Our target was a protein from Katanobacteria containing a Phage-Barnase-EndoU-ColicinE5/D-RelE like nuclease 3 domain, and the sequence used may cover just one domain.

Target sequence: MINTLVNLEDQEEIYTAKSPNGKTIRTHTDYWSKIKNVKHQELKYSLQDALGTISNPDFIHKSLKDDTMQIFYKTQEDGFCLICVVKALNGEGFLVTAYQTKKPKPKGELIWQK

The binder was a 67-residue minibinder, starting from: QSPIFAIYRAYRRFRRESGLSEEEKQRFSSAFLDAFGDALENRSDFTPENQQEIFLRMLEAGLKALQ

Predicted complex (target, then binder):
């Protein structure tokens, strides 16, 4: 079982996606595990699904409260919308959290759509 | 270079080079990443000027989990 050798995988834990509005968004397996296993245990999508939402969203909104937060939305084949919240600064960003809902309610400024 | 990514890279470097056991690394990382996530959600002021101070606060949280 290759996945049982945690130390062998530490060096390849950085994942990136380039958003359609020109941001390079990074995440790491350690932090993704916190999102999926601690913050949002109901989340049924993978890190690759989150990277896909960042790189090919349906639309992006700014957060209503925080100009440095961008919210990426993509409806999945099962009808849930996967939402990825990104802290974005100066053309780069970091995945903050992700969750799903059937009824997305975007409220901040729309900054990009397909 | 992004201040947020610089903080995360500093964390990864510390974790790799620290000499902590795997159990200690898990406790350290859990506390560090809790502090890191709270900062991502609640701060809008990450700058090159304050990134070291922010990192050191998160590092302190991680190290306290080992005591």
């Amino acid at each position: 079982m290759i996945n049982t050798l945690v130390n062998l995988e530490d060096q390849e834990e950085i994942y990136t996606a380039k958003s359609p509005n020109g941001k390079t968004i990074r995440t790491h397996t350690d932090y993704w595990s916190k999102i999926k296993n601690v913050k949002h245990q109901e989340l049924k999508y993978s890190l690759q699904d989150a990277l896909g939402t960042i790189s090919n969203p349906d639309f992006i909104h700014k957060s209503l409260k925080d100009d440095t937060m961008q919210i990426f939305y993509k409806t999945q084949e099962d009808g849930f919308c996967l939402i990825c919240v990104v802290k974005a600064l100066n053309g780069e960003g970091f995945l903050v959290t992700a969750y799903q809902t059937k009824k997305p309610k975007p409220k901040g400024e729309l900054i990009w759509q397909k | 270079q992004s201040p947020i990514f610089a903080i995360y890279r500093a964390y990864r470097r510390f974790r790799r080079e620290s000499g902590l056991s795997e159990e200690e690394k898990q406790r350290f990382s859990s506390a560090f990443l809790d502090a890191f996530g709270d900062a991502l959600e609640n701060r809008s002021d990450f700058t090159p000027e304050n990134q070291q101070e922010i990192f050191l606060r998160m590092l302190e949280a991680g190290l306290k989990a080992l005591q």

The site spanned strands, helices and loops of the target. Its strands offered nonpolar Ile14, Leu89, Phe94 and Val96 alongside Arg26, His28 and Lys87. Its helices contributed Asp30, Tyr31, Lys34 and Lys39, and its loops included Glu12. The binder met this surface with its first two helices and the flanking loops.

Every structure and binding effect here was computed, and none was measured. Each variant was compared with the reference, the best design up to that point.

## Variant 1: S29T

Predicted binding strength for the S29T variant seemed level with the starting design. Ser29, in the binder's second helix, had no lasting contact, whereas threonine reached the target's Asp30. The binder's Arg15 also formed a salt bridge with that aspartate. The extra contacts brought no evident benefit, so the reference stood.

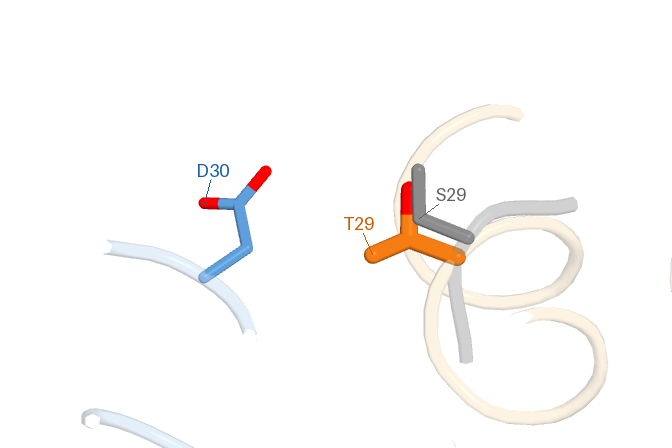
S29T beside the target's Asp30, with the old side chain gray, the new one orange and target residues blue. These views use one predicted model apiece and draw its polar contacts as dashes; only those that persist from model to model count as bonds in the text.

## Variant 2: I4P + L40F + E41D

This mutant was expected to bind far less avidly than the reference, and could not be placed reliably on the target. The binder's Ile4 and Leu40 had both rested against the target's Lys87 and Phe94, while its Glu41 paired with the target's Lys39. Proline can disrupt a helix, phenylalanine needs more room and aspartate has less reach. Any of these might have been responsible.

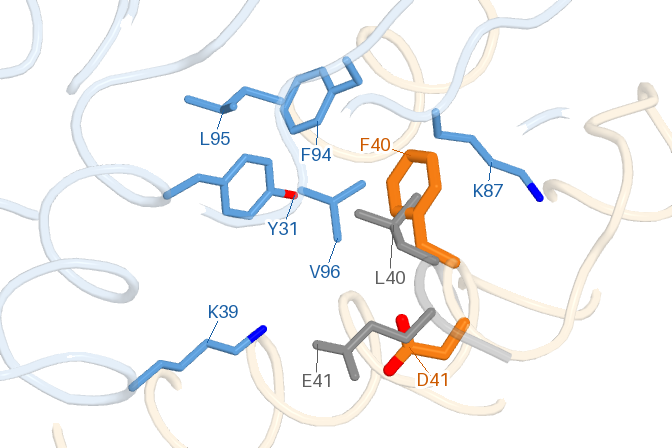
L40F + E41D near the target's Lys39, Lys87, Phe94 and Val96.

## Variant 3: F5E + L40Q

These replacements severely compromised predicted affinity, leaving no dependable binding geometry. The binder's Phe5 had covered the target's Ile14 and Arg26, and its Leu40 had covered the target's Lys87, Phe94 and Val96. Making both side chains polar probably removed much of the hydrophobic packing.

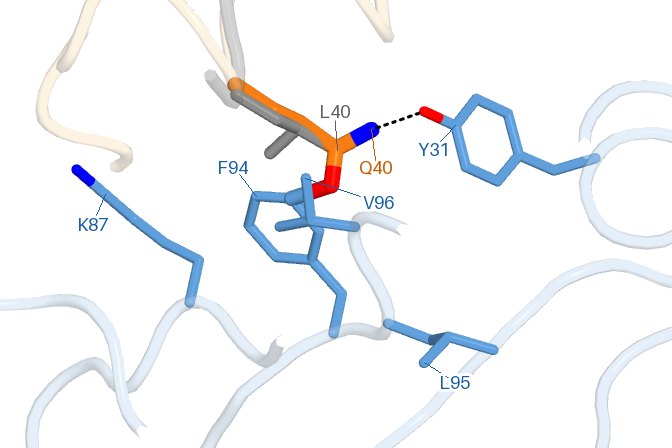
L40Q near the target's Lys87, Phe94 and Val96.

## Variant 4: Y8V + K25R + E41Q

Computed binding strength for this variant was higher, and it became the reference. In the binder's first helix, Val8 kept tyrosine's contacts with the target's His28 and Phe94 and added Ile14. The binder's Gln41 stayed against the target's Val96 but gave up the salt bridge to Lys39, which therefore looked dispensable. Position 25 made no sustained contact either way.

Elsewhere, the binder's Arg15 paired with the target's Asp30, and its Phe46 met the target's Lys87. No single replacement could be credited.

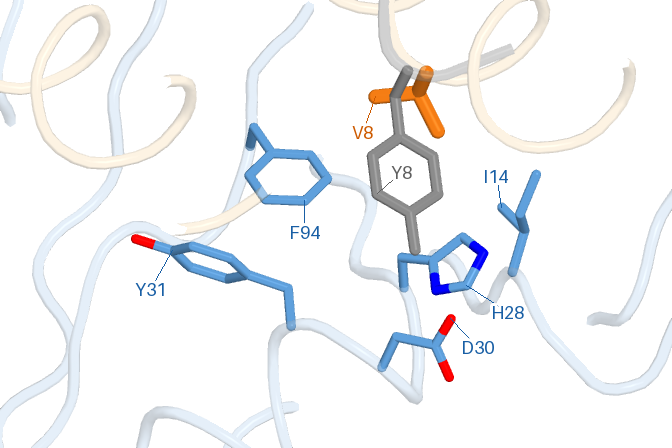
Y8V among the target's Ile14, His28 and Phe94.

## Variant 5: S2M + F5V + R43F

This mutant was predicted to bind much less avidly, and its position on the target became uncertain. The binder's Ser2 had hydrogen-bonded to the target's Glu92, and its loop residue Arg43 had made a backbone hydrogen bond with the target's Lys87. Valine also offered much less surface than Phe5 for covering the target's Ile14 and Arg26. The three effects could not be separated.

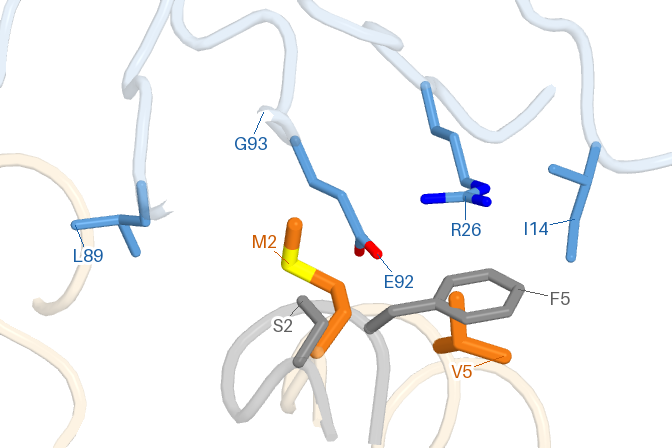
F5V + S2M near the target's Ile14, Arg26 and Glu92.

## Variant 6: V8Y + Y11F + R15K

These replacements sharply reduced modelled affinity. The binder's Tyr8 lay against the target's His28 and Phe94 and hydrogen-bonded to Asp30, but lacked valine's contact with Ile14. The binder's Phe11, without tyrosine's hydroxyl, lost its hydrogen bond to the target's Asp30, while Lys15 preserved arginine's salt bridge there. Such modest contact changes did not readily explain so large a drop.

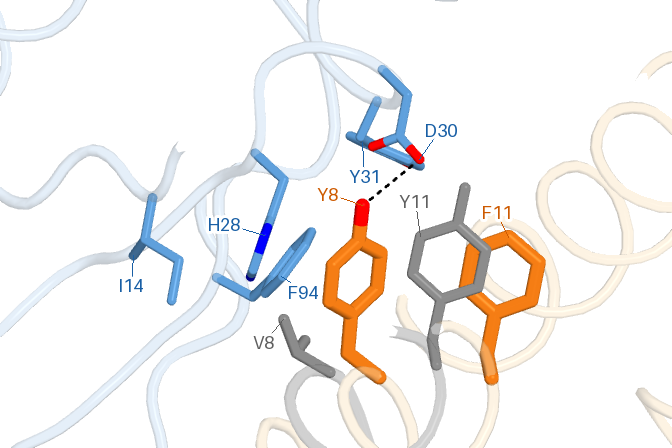
V8Y + Y11F near the target's His28, Asp30 and Phe94.

## Variant 7: I4V + V8A + R16A

Predicted binding strength for this variant was lower than for the reference. The binder's Val4 kept the target's Phe94 and added Ile14, but Ala8 retained only Ile14, losing His28 and Phe94. Position 16 had no stable contact before or after. The binder shifted, its Phe36 leaving the target's Phe94 as its Phe46 moved there from Lys87. The smaller side chains may have filled the interface less well.

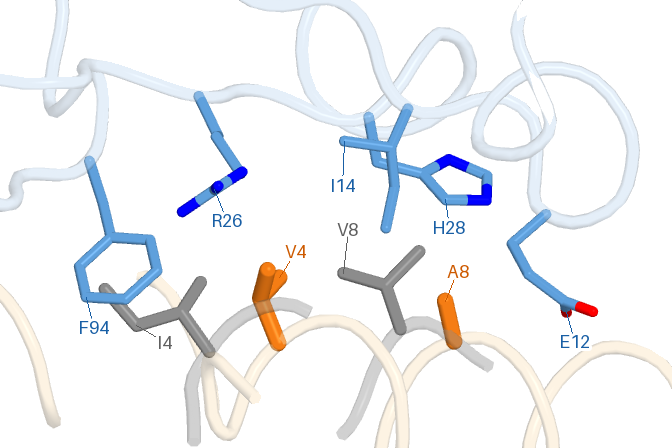
I4V + V8A near the target's Ile14, His28 and Phe94, with the old binder overlaid on the new pose.

## Variant 8: L33D + D34T

This mutant was expected to bind far less avidly and had no trustworthy docked arrangement. The binder's Leu33 had nestled against the target's Asp30, Tyr31 and Lys34, and its Asp34 had paired with that lysine. The replacements would bring negative charge beside the target's Asp30 while removing the partner of its Lys34, both plausible penalties.

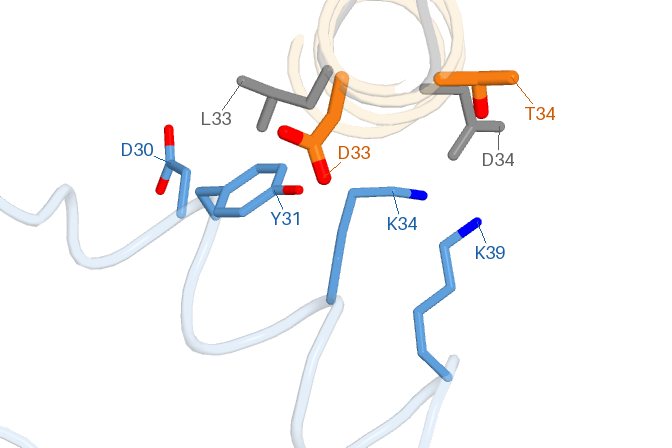
L33D + D34T near the target's Asp30, Tyr31 and Lys34, with the variant overlaid on the earlier pose.

## Variant 9: F36Y + S44V + F46Y

These replacements greatly weakened predicted affinity, and no convincing pose emerged. The binder's Phe36 had contacted the target's Tyr31 and Phe94, and its Phe46 the target's Lys87 and Leu89. Its Ser44 had only grazed the target. Burying new hydroxyls may have been costly, although valine could also have disturbed the binder's loop.

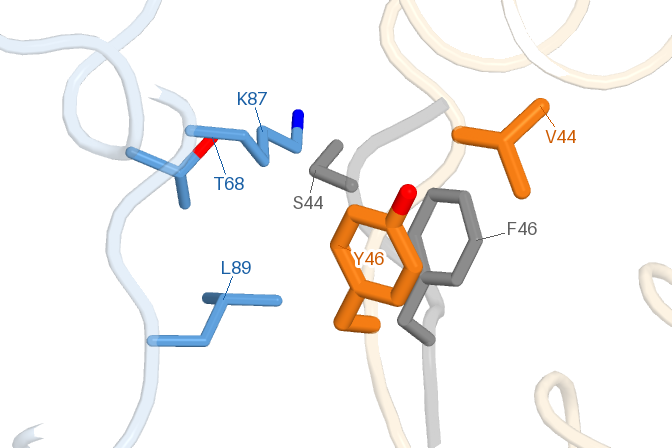
F46Y + S44V near the target's Thr68, Lys87 and Leu89, with the variant overlaid on the earlier pose.

## Variant 10: R9D

Computed binding strength for the R9D variant was higher, making it the new reference. Arg9, in the binder's first helix, had no regular partner, while aspartate lightly touched the target's Arg26. Reversing the charge near that arginine probably turned repulsion into attraction. The binder's Phe5 also traded the target's Ile14 for Glu92 and Gly93, and its Arg12 paired with the target's Glu13.

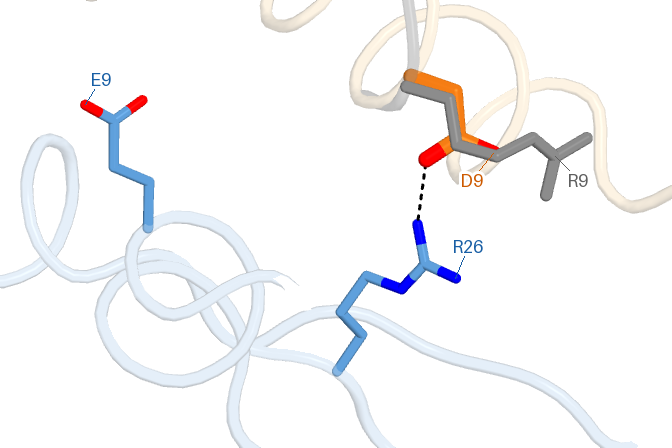
R9D with the target's Glu9 and Arg26.

## Variant 11: E23S

The E23S mutant was predicted to bind about as well as the reference, and was not kept. Neither side chain at this position in the binder's second helix engaged the target, which probably explained the indifference.

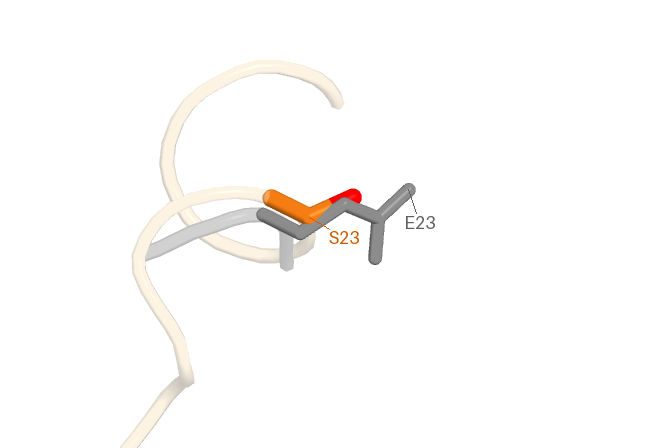
E23S, with no target residue close enough to be drawn.

## Variant 12: V8Y + Q41M

These replacements boosted predicted affinity and were carried forward. The binder's Val8 had by now been touching only the target's Phe94. Tyrosine added packing against Glu12, His28 and Tyr31, and hydrogen-bonded to Glu12. The binder's Met41 kept glutamine's contact with the target's Val96, a nonpolar neighbor well suited to methionine.

The binder's Arg12 switched its salt bridge from the target's Glu13 to Glu12, and its Tyr11 stopped hydrogen-bonding to the target's Asp30. V8Y had also appeared in the unfavorable variant 6, so either context mattered or its companion replacements decided the outcomes.

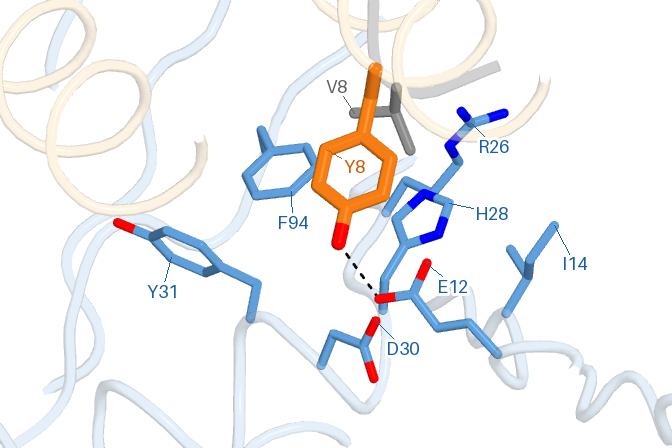
V8Y among the target's Glu12, His28, Tyr31 and Phe94.

## Variant 13: F5E + R12Y + L40K

Modelled binding strength for this variant was far lower, with no reliable placement. The binder's Phe5 and Leu40 had both pressed against the target's Phe94, and both were now charged. Tyrosine also could not reproduce the salt bridge from the binder's Arg12 to the target's Glu12. Packing and charge pairing probably both suffered.

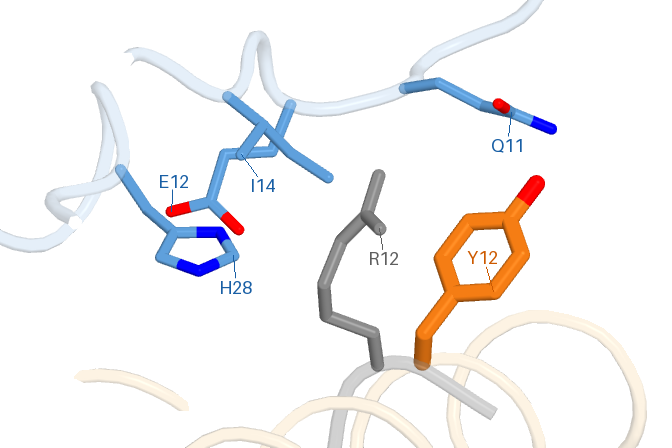
R12Y near the target's Glu12, Ile14 and His28, with the variant overlaid on the earlier pose.

## Variant 14: S30A

The S30A mutant was expected to bind much as the reference did, and serine stayed. The binder's Ser30 had hydrogen-bonded to the target's Lys34, whereas alanine made no persistent contact. That bonding apparently added little, perhaps because the binder's Asp34 already paired with the lysine.

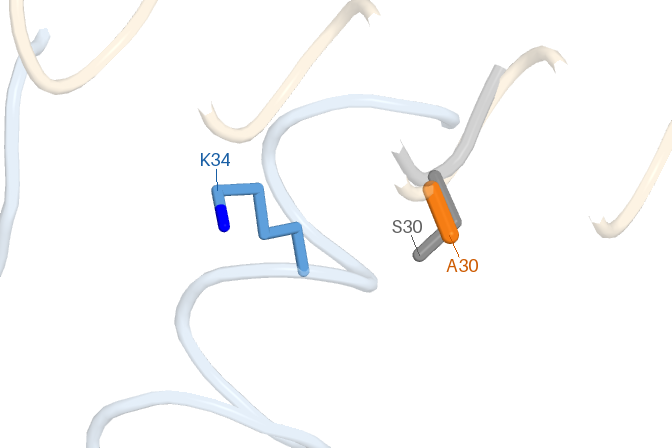
S30A beside the target's Lys34.

## Variant 15: R12Y + R25I

These replacements markedly compromised predicted affinity. The binder's Arg12 had gripped the target's Glu12 by both side chain and backbone, and rested on Ile14. Tyrosine instead lay against the target's Glu12 and His28 and hydrogen-bonded to Asp30. The binder's Tyr8 lost its bond to the target's Glu12, and Ile25 lost arginine's faint touch on the target's Asp10. New contacts elsewhere did not compensate, suggesting that the network around the target's Glu12 mattered.

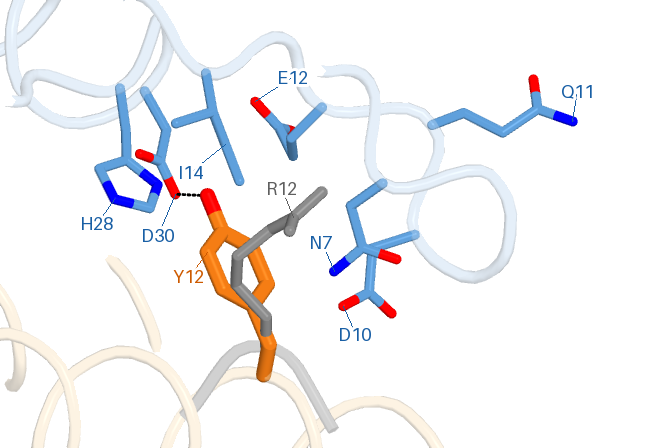
R12Y near the target's Glu12, Ile14, His28 and Asp30.

## Variant 16: Y11E

Computed binding strength for the Y11E variant was far lower. The binder's Tyr11 had only brushed the target's Asp30, and glutamate held no contact, so direct contacts explained little. Repulsion from that aspartate, or loss of the ring's support within the binder, may have unsettled the helix. Indeed, the binder's Ser2 left the target's Glu92, and its Ile4 left the target's Lys87 and Leu89.

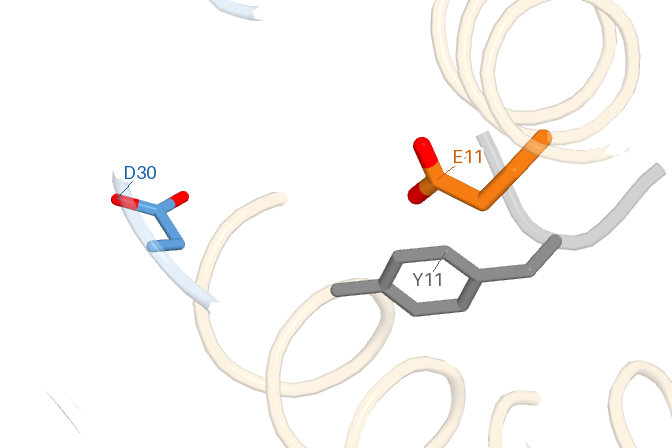
Y11E beside the target's Asp30.

## Variant 17: R12K + L33Y

This mutant was predicted to bind much less avidly. The binder's Lys12 kept the positive charge but none of arginine's contacts, and its Tyr8 again lost the hydrogen bond to the target's Glu12. The bulkier Tyr33 kept the target's Asp30 and Tyr31 but exchanged Lys34 for His28. Arginine's reach and multiple hydrogen-bond donors may have mattered, though neither replacement was tested alone.

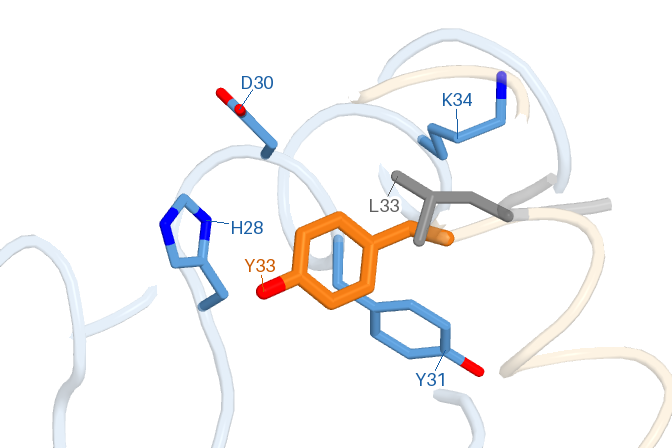
L33Y among the target's His28, Asp30, Tyr31 and Lys34.

## Variant 18: F5M + D34L + L40A

These replacements cut predicted affinity steeply and left the pose unresolved. Methionine replaced the binder's ring against the target's Arg26, Glu92, Gly93 and Phe94. Leucine could not form a salt bridge with the target's Lys34, and alanine was probably too short to cover the target's Phe94 and Val96. Nonpolar character alone did not appear sufficient.

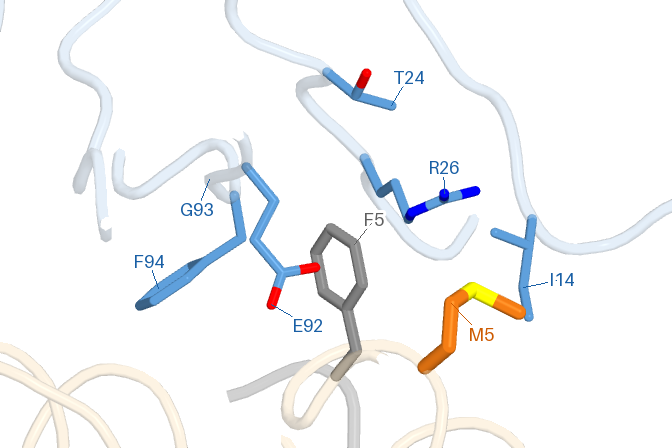
F5M near the target's Arg26, Glu92, Gly93 and Phe94.

## The resulting design

The best design was variant 12: QSPIFAIYDAYRRFRRESGLSEEERQRFSSAFLDAFGDALMNRSDFTPENQQEIFLRMLEAGLKALQ

It differed from the start by R9D + K25R + E41M, with position 8 back at tyrosine. It was predicted to bind far better than the starting design, with a confidently modelled interface in which the binder's Asp9 formed a salt bridge with the target's Arg26.

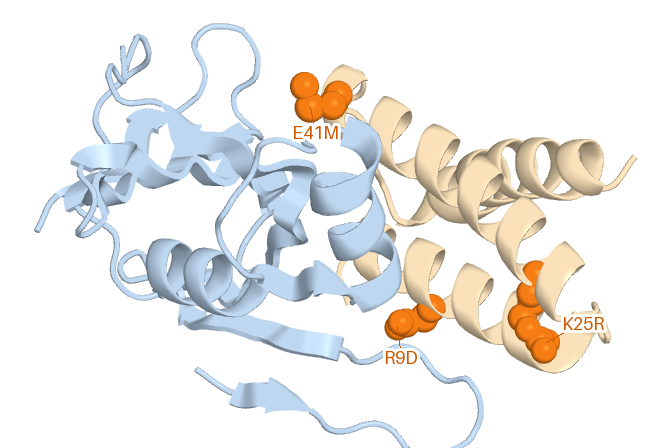
The final complex, with the target pale blue, the binder pale orange and side chains differing from the start as orange spheres.

## What the target wanted

The predictions favored a well-fitted hydrophobic cluster around the target's Phe94, supplied by the binder's Ile4, Phe5, Tyr8, Phe36 and Leu40. The binder's Leu33 extended it over the target's Tyr31, Met41 over Val96 and Phe46 over Leu89. Position 8 accommodated valine or tyrosine, depending on the design, and position 41 did not need a charge.

Around that cluster, they favored complementary charges: an acid at binder position 9 for the target's Arg26, another at 34 for the target's Lys34, and arginines at 12 and 15 for the target's Glu12 and Asp30. Binder positions 23, 29 and 30 tolerated the replacements tried.

The clearest thing to avoid was glutamate in place of the binder's Tyr11. Every variant altering the binder's Phe5, Arg12, Leu33, Asp34 or Leu40 also fared far worse, though always with other replacements present. The predictions therefore favored preserving those side chains and matching the charges at the rim.